User: The target is the quinol monooxygenase YgiN from Variovorax.

Target sequence: MKRMIRYRLKADCVAENERLAAAVYEELRRVRPAGLRYATFRLDDGVSFVHLVSYEENTATDTLTSLASFKAFTAGVRDRCEDPPVTTELKEIGSYGFFDR

Starting minibinder: SKEEKLRREQEKLYKEQRKKFEKLFNKYKGFDPKLLEKMFNDAADQVNIKMMIDGISYEKAEKLMDQYLKEIEEIAKAS

Predicted structure:
Amino acid sequence: MKRMIRYRLKADCVAENERLAAAVYEELRRVRPAGLRYATFRLDDGVSFVHLVSYEENTATDTLTSLASFKAFTAGVRDRCEDPPVTTELKEIGSYGFFDR
Amino acid sequence: SKEEKLRREQEKLYKEQRKKFEKLFNKYKGFDPKLLEKMFNDAADQVNIKMMIDGISYEKAEKLMDQYLKEIEEIAKAS
């Protein structure tokens, strides 16, 4: 499974969103859940964000969303947004340095 | 498109669960109306993200929201 999530924040919410996201990565480095690949990018407009999420085969479907830090990150996310989160399913057609196959 | 279907399902779920929440809100608003609103919207945000990432069905998302509403009611009762 590979998905992209995109949203655009209210300008005064960027610092809080980045702080909450940083807590997710701190938990991920500590817990090191198997089979999850996750990345977060801020776009050049300074307020739009893209998250990539991928699960290897046999990864529990709630691996990311069950993390306490991720629940804290998603709480109130719509109130932080000018454009709320949308998701797109990705079909991998190639990978180098990410999903090596 | 799958994205449009998901957005419509999320909007439908929110509207339906909002009606259930309003009954709870009217019964317990003397407790803390701002806290009740926050608990509901945080739960709705979490379930929307599970629909996006975990790929849970509308029916499973509805059951999760029903569970969150019960938890919110128990907190309000205990006050």

Expert: All structures and binding effects here are computed predictions, not experimental measurements.

User: What happens with phenylalanine in place of the binder's Leu6?

Expert: The mutant ranks far lower than the starting design. Leu6, in helix 1, only grazes target Thr87, and the mutant has no reliable predicted binding mode. So marginal a contact does not explain the drop.

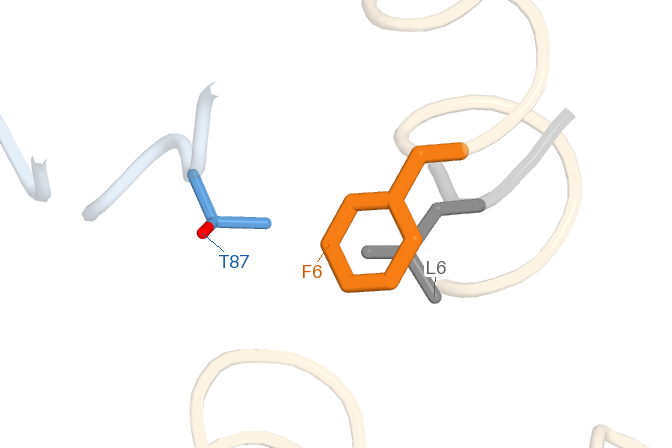
Phenylalanine in place of Leu6 near Thr87, with the old side chain gray, the new one orange and target residues blue. The close-ups each come from a single predicted structure, whose polar contacts are dashed; the discussion ignores those that don't recur across predictions.

User: And glutamate in place of Asp54, with arginine in place of Glu62?

Expert: The calculation strongly disfavors the pair. In helix 2, Asp54 lies against the target's Thr61, Asp62 and Thr65, hydrogen-bonding to Thr65. Glutamate keeps all this, although binder Ile53 loses touch with Thr65. Binder position 62, in helix 3, makes no lasting contact either way, so the cause is unclear.

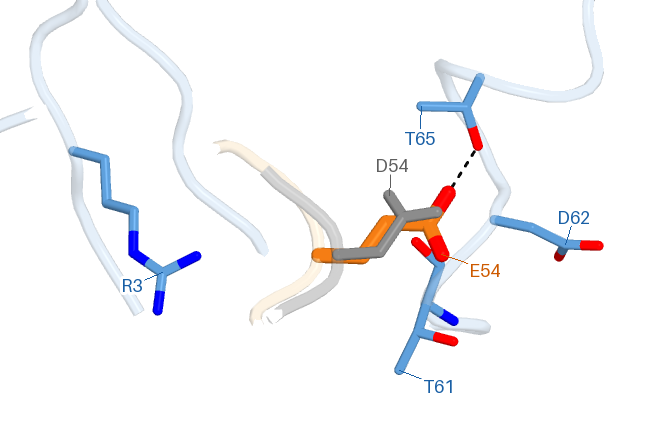
Glutamate in place of Asp54, with target Arg3, Thr61, Asp62 and Thr65.

User: What about tyrosine in place of Asp45 and lysine in place of Ile49?

Expert: This is expected to reduce affinity sharply, and the binder cannot be placed with confidence. Both positions are in helix 2. Asp45 normally forms a salt bridge with target Arg78 and hydrogen bonds to the backbone of Gly76 and Val77, while Ile49 rests on Phe70 and Thr74. Removing the acid or putting a charge against Phe70 could each be costly.

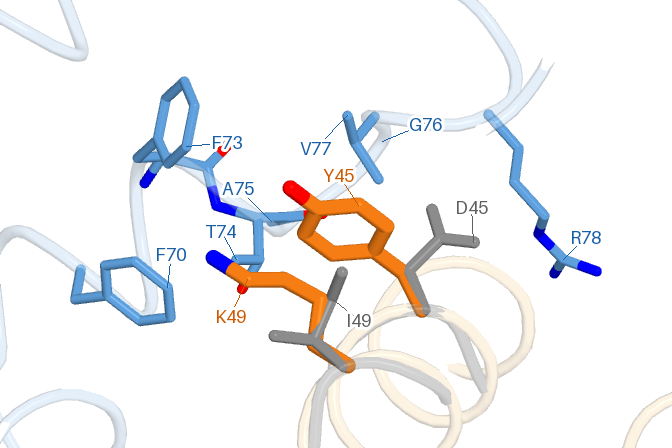
Tyrosine in place of Asp45 and lysine in place of Ile49, overlaid on the earlier design's pose beside target Phe70, Thr74 and Arg78.

User: Suppose glutamate in place of Asp54 comes with lysine in place of Tyr58?

Expert: That mutant ranks much lower. Glutamate again preserves the contacts around target Thr65, and neither residue at binder position 58, in helix 3, steadily meets the target. The shared glutamate is a suspect, but the contacts reveal no reason.

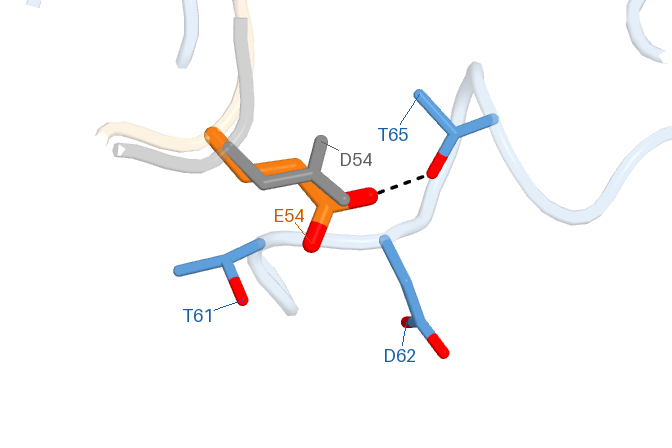
Glutamate in place of Asp54, beside target Thr61, Asp62 and Thr65.

User: How about leucine in place of Glu3, plus tyrosine in place of Asp45?

Expert: Predicted affinity falls steeply, and no dependable pose emerges. Glu3, in helix 1, hydrogen-bonds to target Thr88, which a leucine side chain cannot do. Tyrosine also removes the charge that pairs with Arg78. Either change might be responsible.

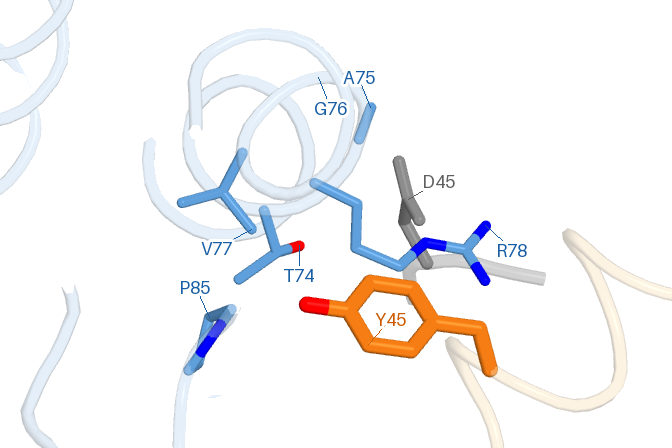
Tyrosine in place of Asp45, near target Gly76, Val77 and Arg78.

User: What does threonine in place of Glu3 do alongside tryptophan in place of Ile53?

Expert: The combination is heavily disfavored by the calculation. The shorter threonine only skims target Thr88 and its neighbors. In helix 2, Ile53 sits against target Ile5, Thr65 and Phe70, and tryptophan trades Thr65 for Pro85. Some new contacts form, including binder Met51 bonding through its backbone to Arg3, but binder Asp42 and Asp45 lose their hydrogen bonds to Gly76. The bulky ring may shift the helix.

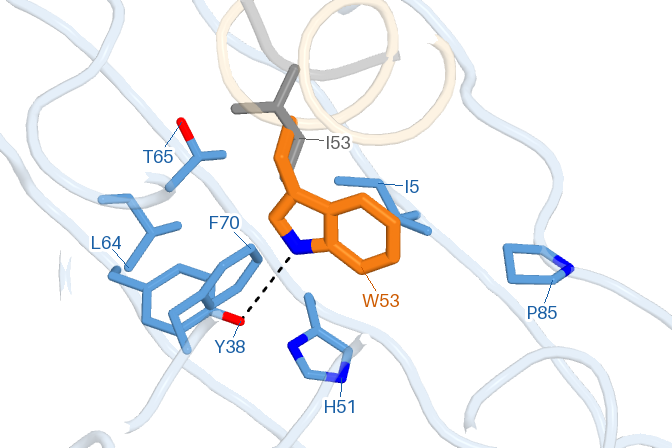
Tryptophan in place of Ile53, among target residues including Ile5, Thr65, Phe70 and Pro85.

User: And methionine in place of Asp54, by itself?

Expert: It ranks far below the incumbent, still the starting design. The model finds no convincing pose. Since this substitution stands alone, position 54 is clearly sensitive, plausibly because methionine is a poor replacement for a short polar group bonded to target Thr65.

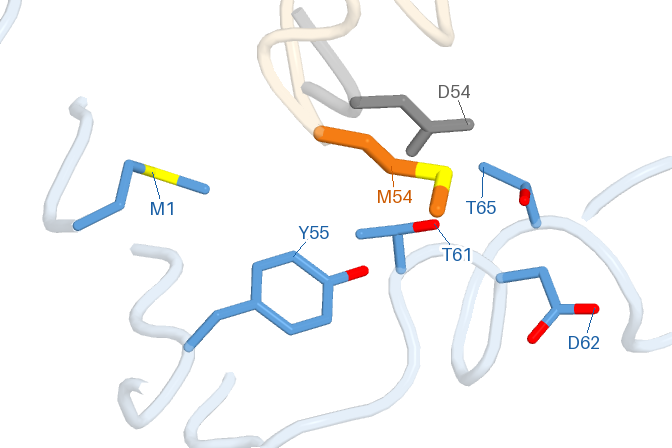
Methionine in place of Asp54, near target Thr61, Asp62 and Thr65.

User: What about glutamate in place of Asp45 and asparagine in place of Gln46?

Expert: A large reduction in affinity is expected. Glutamate bonds to the backbone of target Arg78, but the salt bridge and the bonds to Gly76 and Val77 disappear. Gln46 leans on target Lys71, which the shorter asparagine hardly reaches. A new backbone bond from binder Ile53 to Arg3 does not compensate. Length seems to matter even when the chemistry is conserved.

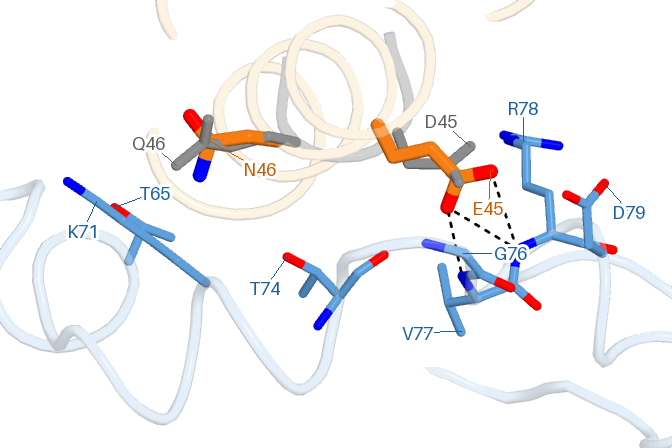
Glutamate in place of Asp45 and asparagine in place of Gln46, near target Lys71, Gly76, Val77 and Arg78.

User: How does phenylalanine in place of Tyr14 fare with alanine in place of Asp54?

Expert: The mutant ranks much lower, and its placement is uncertain. Tyr14, in helix 1, only brushes target Arg78. Alanine cannot supply the side-chain hydrogen bond to Thr65, making it the likelier cause, though this pair cannot establish that.

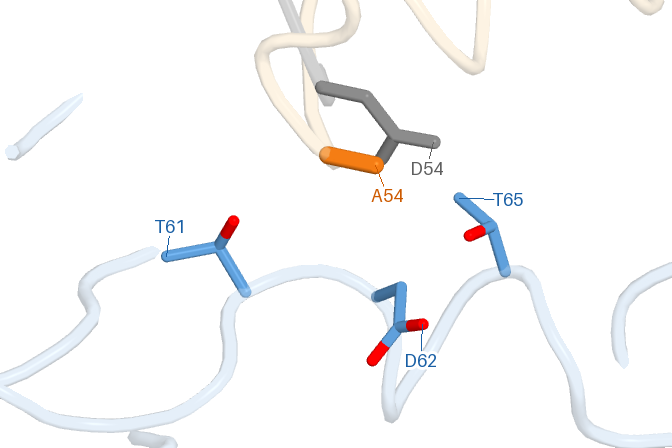
Alanine in place of Asp54, facing target Thr61, Asp62 and Thr65.

User: And lysine in place of Phe25, with tryptophan in place of Ile49?

Expert: This pair is expected to enhance affinity greatly, and the mutant becomes the incumbent. Where isoleucine meets only target Phe70 and Thr74, tryptophan also reaches Ile5, Tyr7, Phe73, Val77 and Pro85. Its broad ring appears to fill a largely hydrophobic pocket between the target's helix and strands. Position 25, in helix 1, has no persistent target contact before or after, so tryptophan is the probable source, although it is not tested alone.

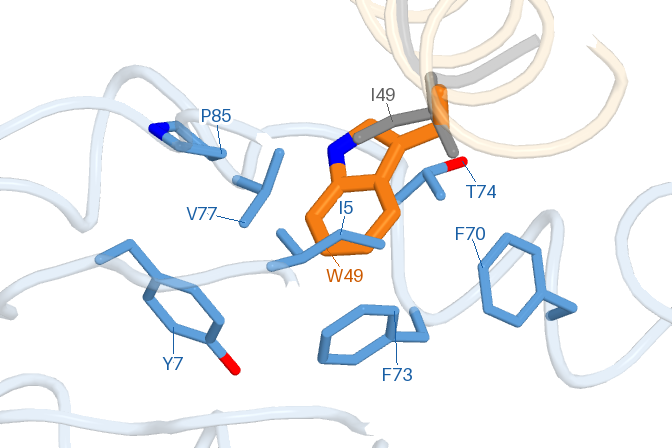
Tryptophan in place of Ile49, with target Ile5, Tyr7, Phe70, Phe73, Thr74, Val77 and Pro85.

User: On that incumbent, what does phenylalanine in place of Tyr14 do alone?

Expert: The ranking is essentially unchanged, and the incumbent stays. Tyr14 now rests against target Arg78, and phenylalanine loosens that contact. The hydroxyl seems dispensable here, which supports suspecting the alanine at position 54 earlier.

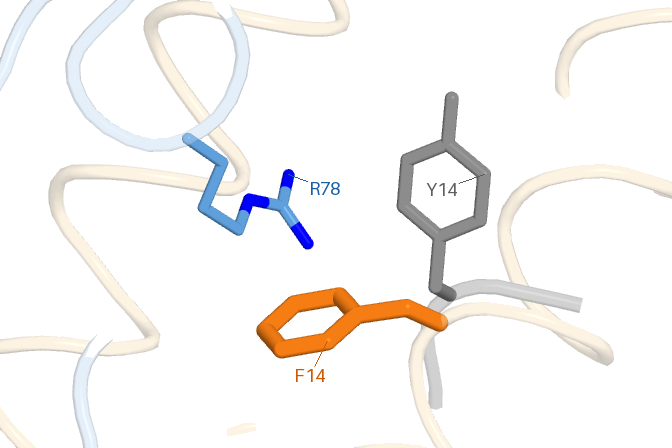
Phenylalanine in place of Tyr14, beside target Arg78.

User: What about glutamine in place of Tyr14 and isoleucine in place of Met52?

Expert: The calculation disfavors this by a wide margin. Glutamine lets go of target Arg78. Met52, in helix 2, lies along target Pro85, Val86 and Thr87 and bonds through its backbone to Arg3. Isoleucine touches only Ile5 and Pro85, and that bond is lost, while binder Leu6 and Ile53 gain contacts with Thr87 and Leu64, respectively. A long, flexible chain may follow this strand better than a branched one.

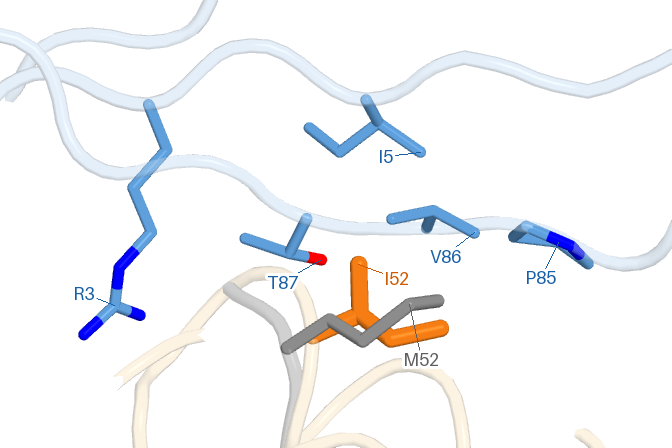
Isoleucine in place of Met52, with target Arg3, Ile5, Pro85, Val86 and Thr87.

User: And arginine in place of Glu3, with phenylalanine in place of Leu6?

Expert: This mutant ranks lower. Arginine abandons the hydrogen bond to target Thr88 and lies on Val86. Phenylalanine settles against Thr87, so the ring can fit in this setting. Binder Met52 gains contacts, but Lys2 loses its salt bridge to target Glu89 and Asp45 packs less against Arg78. The lost polar links may outweigh the added packing.

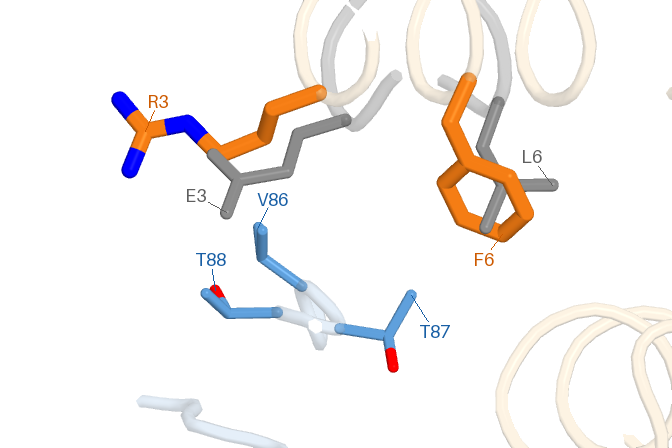
Arginine in place of Glu3 and phenylalanine in place of Leu6, along target Val86, Thr87 and Thr88.

User: What follows from tyrosine in place of Lys50 and asparagine in place of Asp54?

Expert: Affinity is expected to drop substantially. Lys50, in helix 2, and Asp54 both hydrogen-bond to target Thr65. Their replacements bond to Thr61 instead, and binder Ile53 also slips off Thr65. Tyrosine still touches it, and Trp49 and Met52 add contacts, but the bonds to Thr65 appear hard to replace.

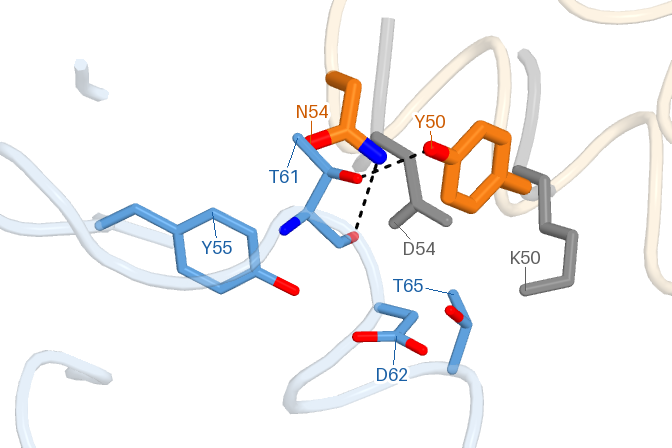
Tyrosine in place of Lys50 and asparagine in place of Asp54, near target Thr61, Asp62 and Thr65.

User: How about tyrosine in place of Gln46?

Expert: The calculation favors it, making this mutant the incumbent. Tyrosine keeps glutamine's contact with target Lys71, adds packing against Thr65 and hydrogen-bonds to that residue's backbone. A ring tipped with a hydroxyl seems well suited to spanning the two sites.

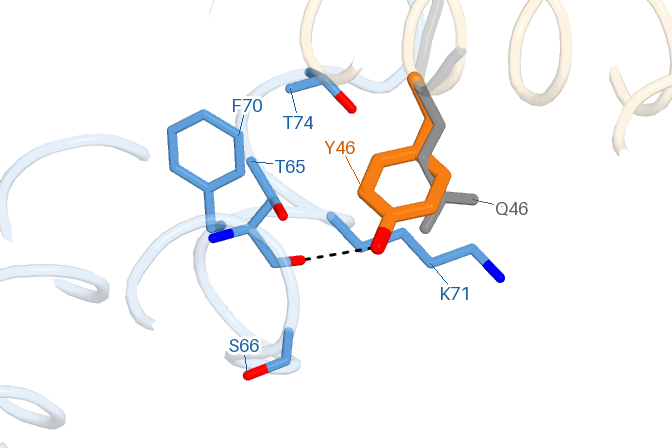
Tyrosine in place of Gln46, with target Thr65, Ser66, Phe70, Lys71 and Thr74.

User: And isoleucine in place of Asp45, with lysine in place of Tyr68?

Expert: That ranks far lower than the incumbent. Isoleucine touches target Thr74 and Arg78 but forms neither the salt bridge nor the backbone hydrogen bonds. Tyr68, in helix 3, packs against and hydrogen-bonds to target Lys71 in the incumbent. Lysine loses both interactions, perhaps through charge repulsion. Binder Ile53 picks up Leu64, evidently too little to offset these losses.

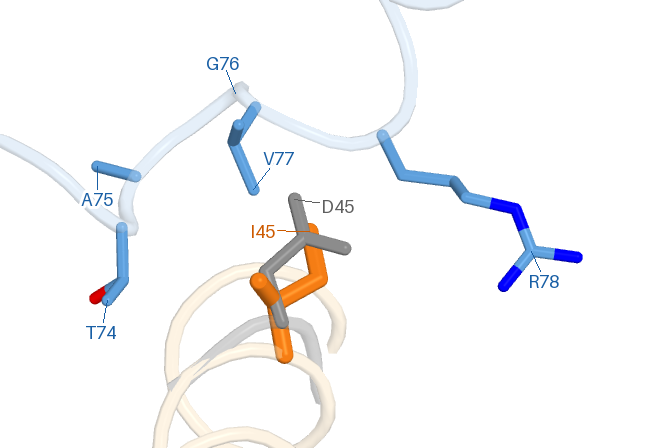
Isoleucine in place of Asp45, near target Thr74, Gly76, Val77 and Arg78.

User: Which design comes out best overall?

Expert: It is the one with lysine in place of Phe25, tyrosine in place of Gln46 and tryptophan in place of Ile49. It ranks far higher than the start and has a confidently predicted interface.

Final sequence: SKEEKLRREQEKLYKEQRKKFEKLKNKYKGFDPKLLEKMFNDAADYVNWKMMIDGISYEKAEKLMDQYLKEIEEIAKAS

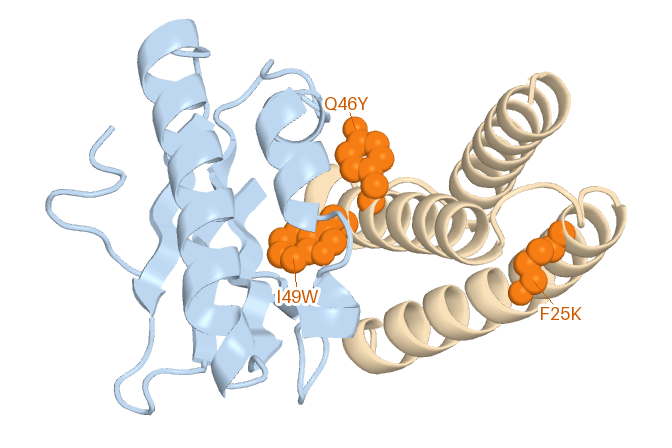
The final complex, with the target pale blue, the binder pale orange and the changed side chains as orange spheres.

User: What does this target want from a binder?

Expert: The predictions favor an interface carried by helix 2, with a large aromatic at position 49 filling the pocket around target Phe70 and tyrosine at 46 spanning Thr65 and Lys71. Met52 and Ile53 supply hydrophobic packing. Short acids are preferred at either side: Asp45 for target Arg78 and the adjoining backbone, and Asp54, alongside Lys50, for Thr65. At the edges, binder Lys2, Glu3 and Tyr68 pair with target Glu89, Thr88 and Lys71, and either tyrosine or phenylalanine serves at 14.

Every mutant replacing Asp45 or Asp54 is disfavored, even with glutamate. Lysine at 49, branching at 52, extra bulk at 53 and replacing Glu3 also look best avoided, though that evidence comes only from paired substitutions.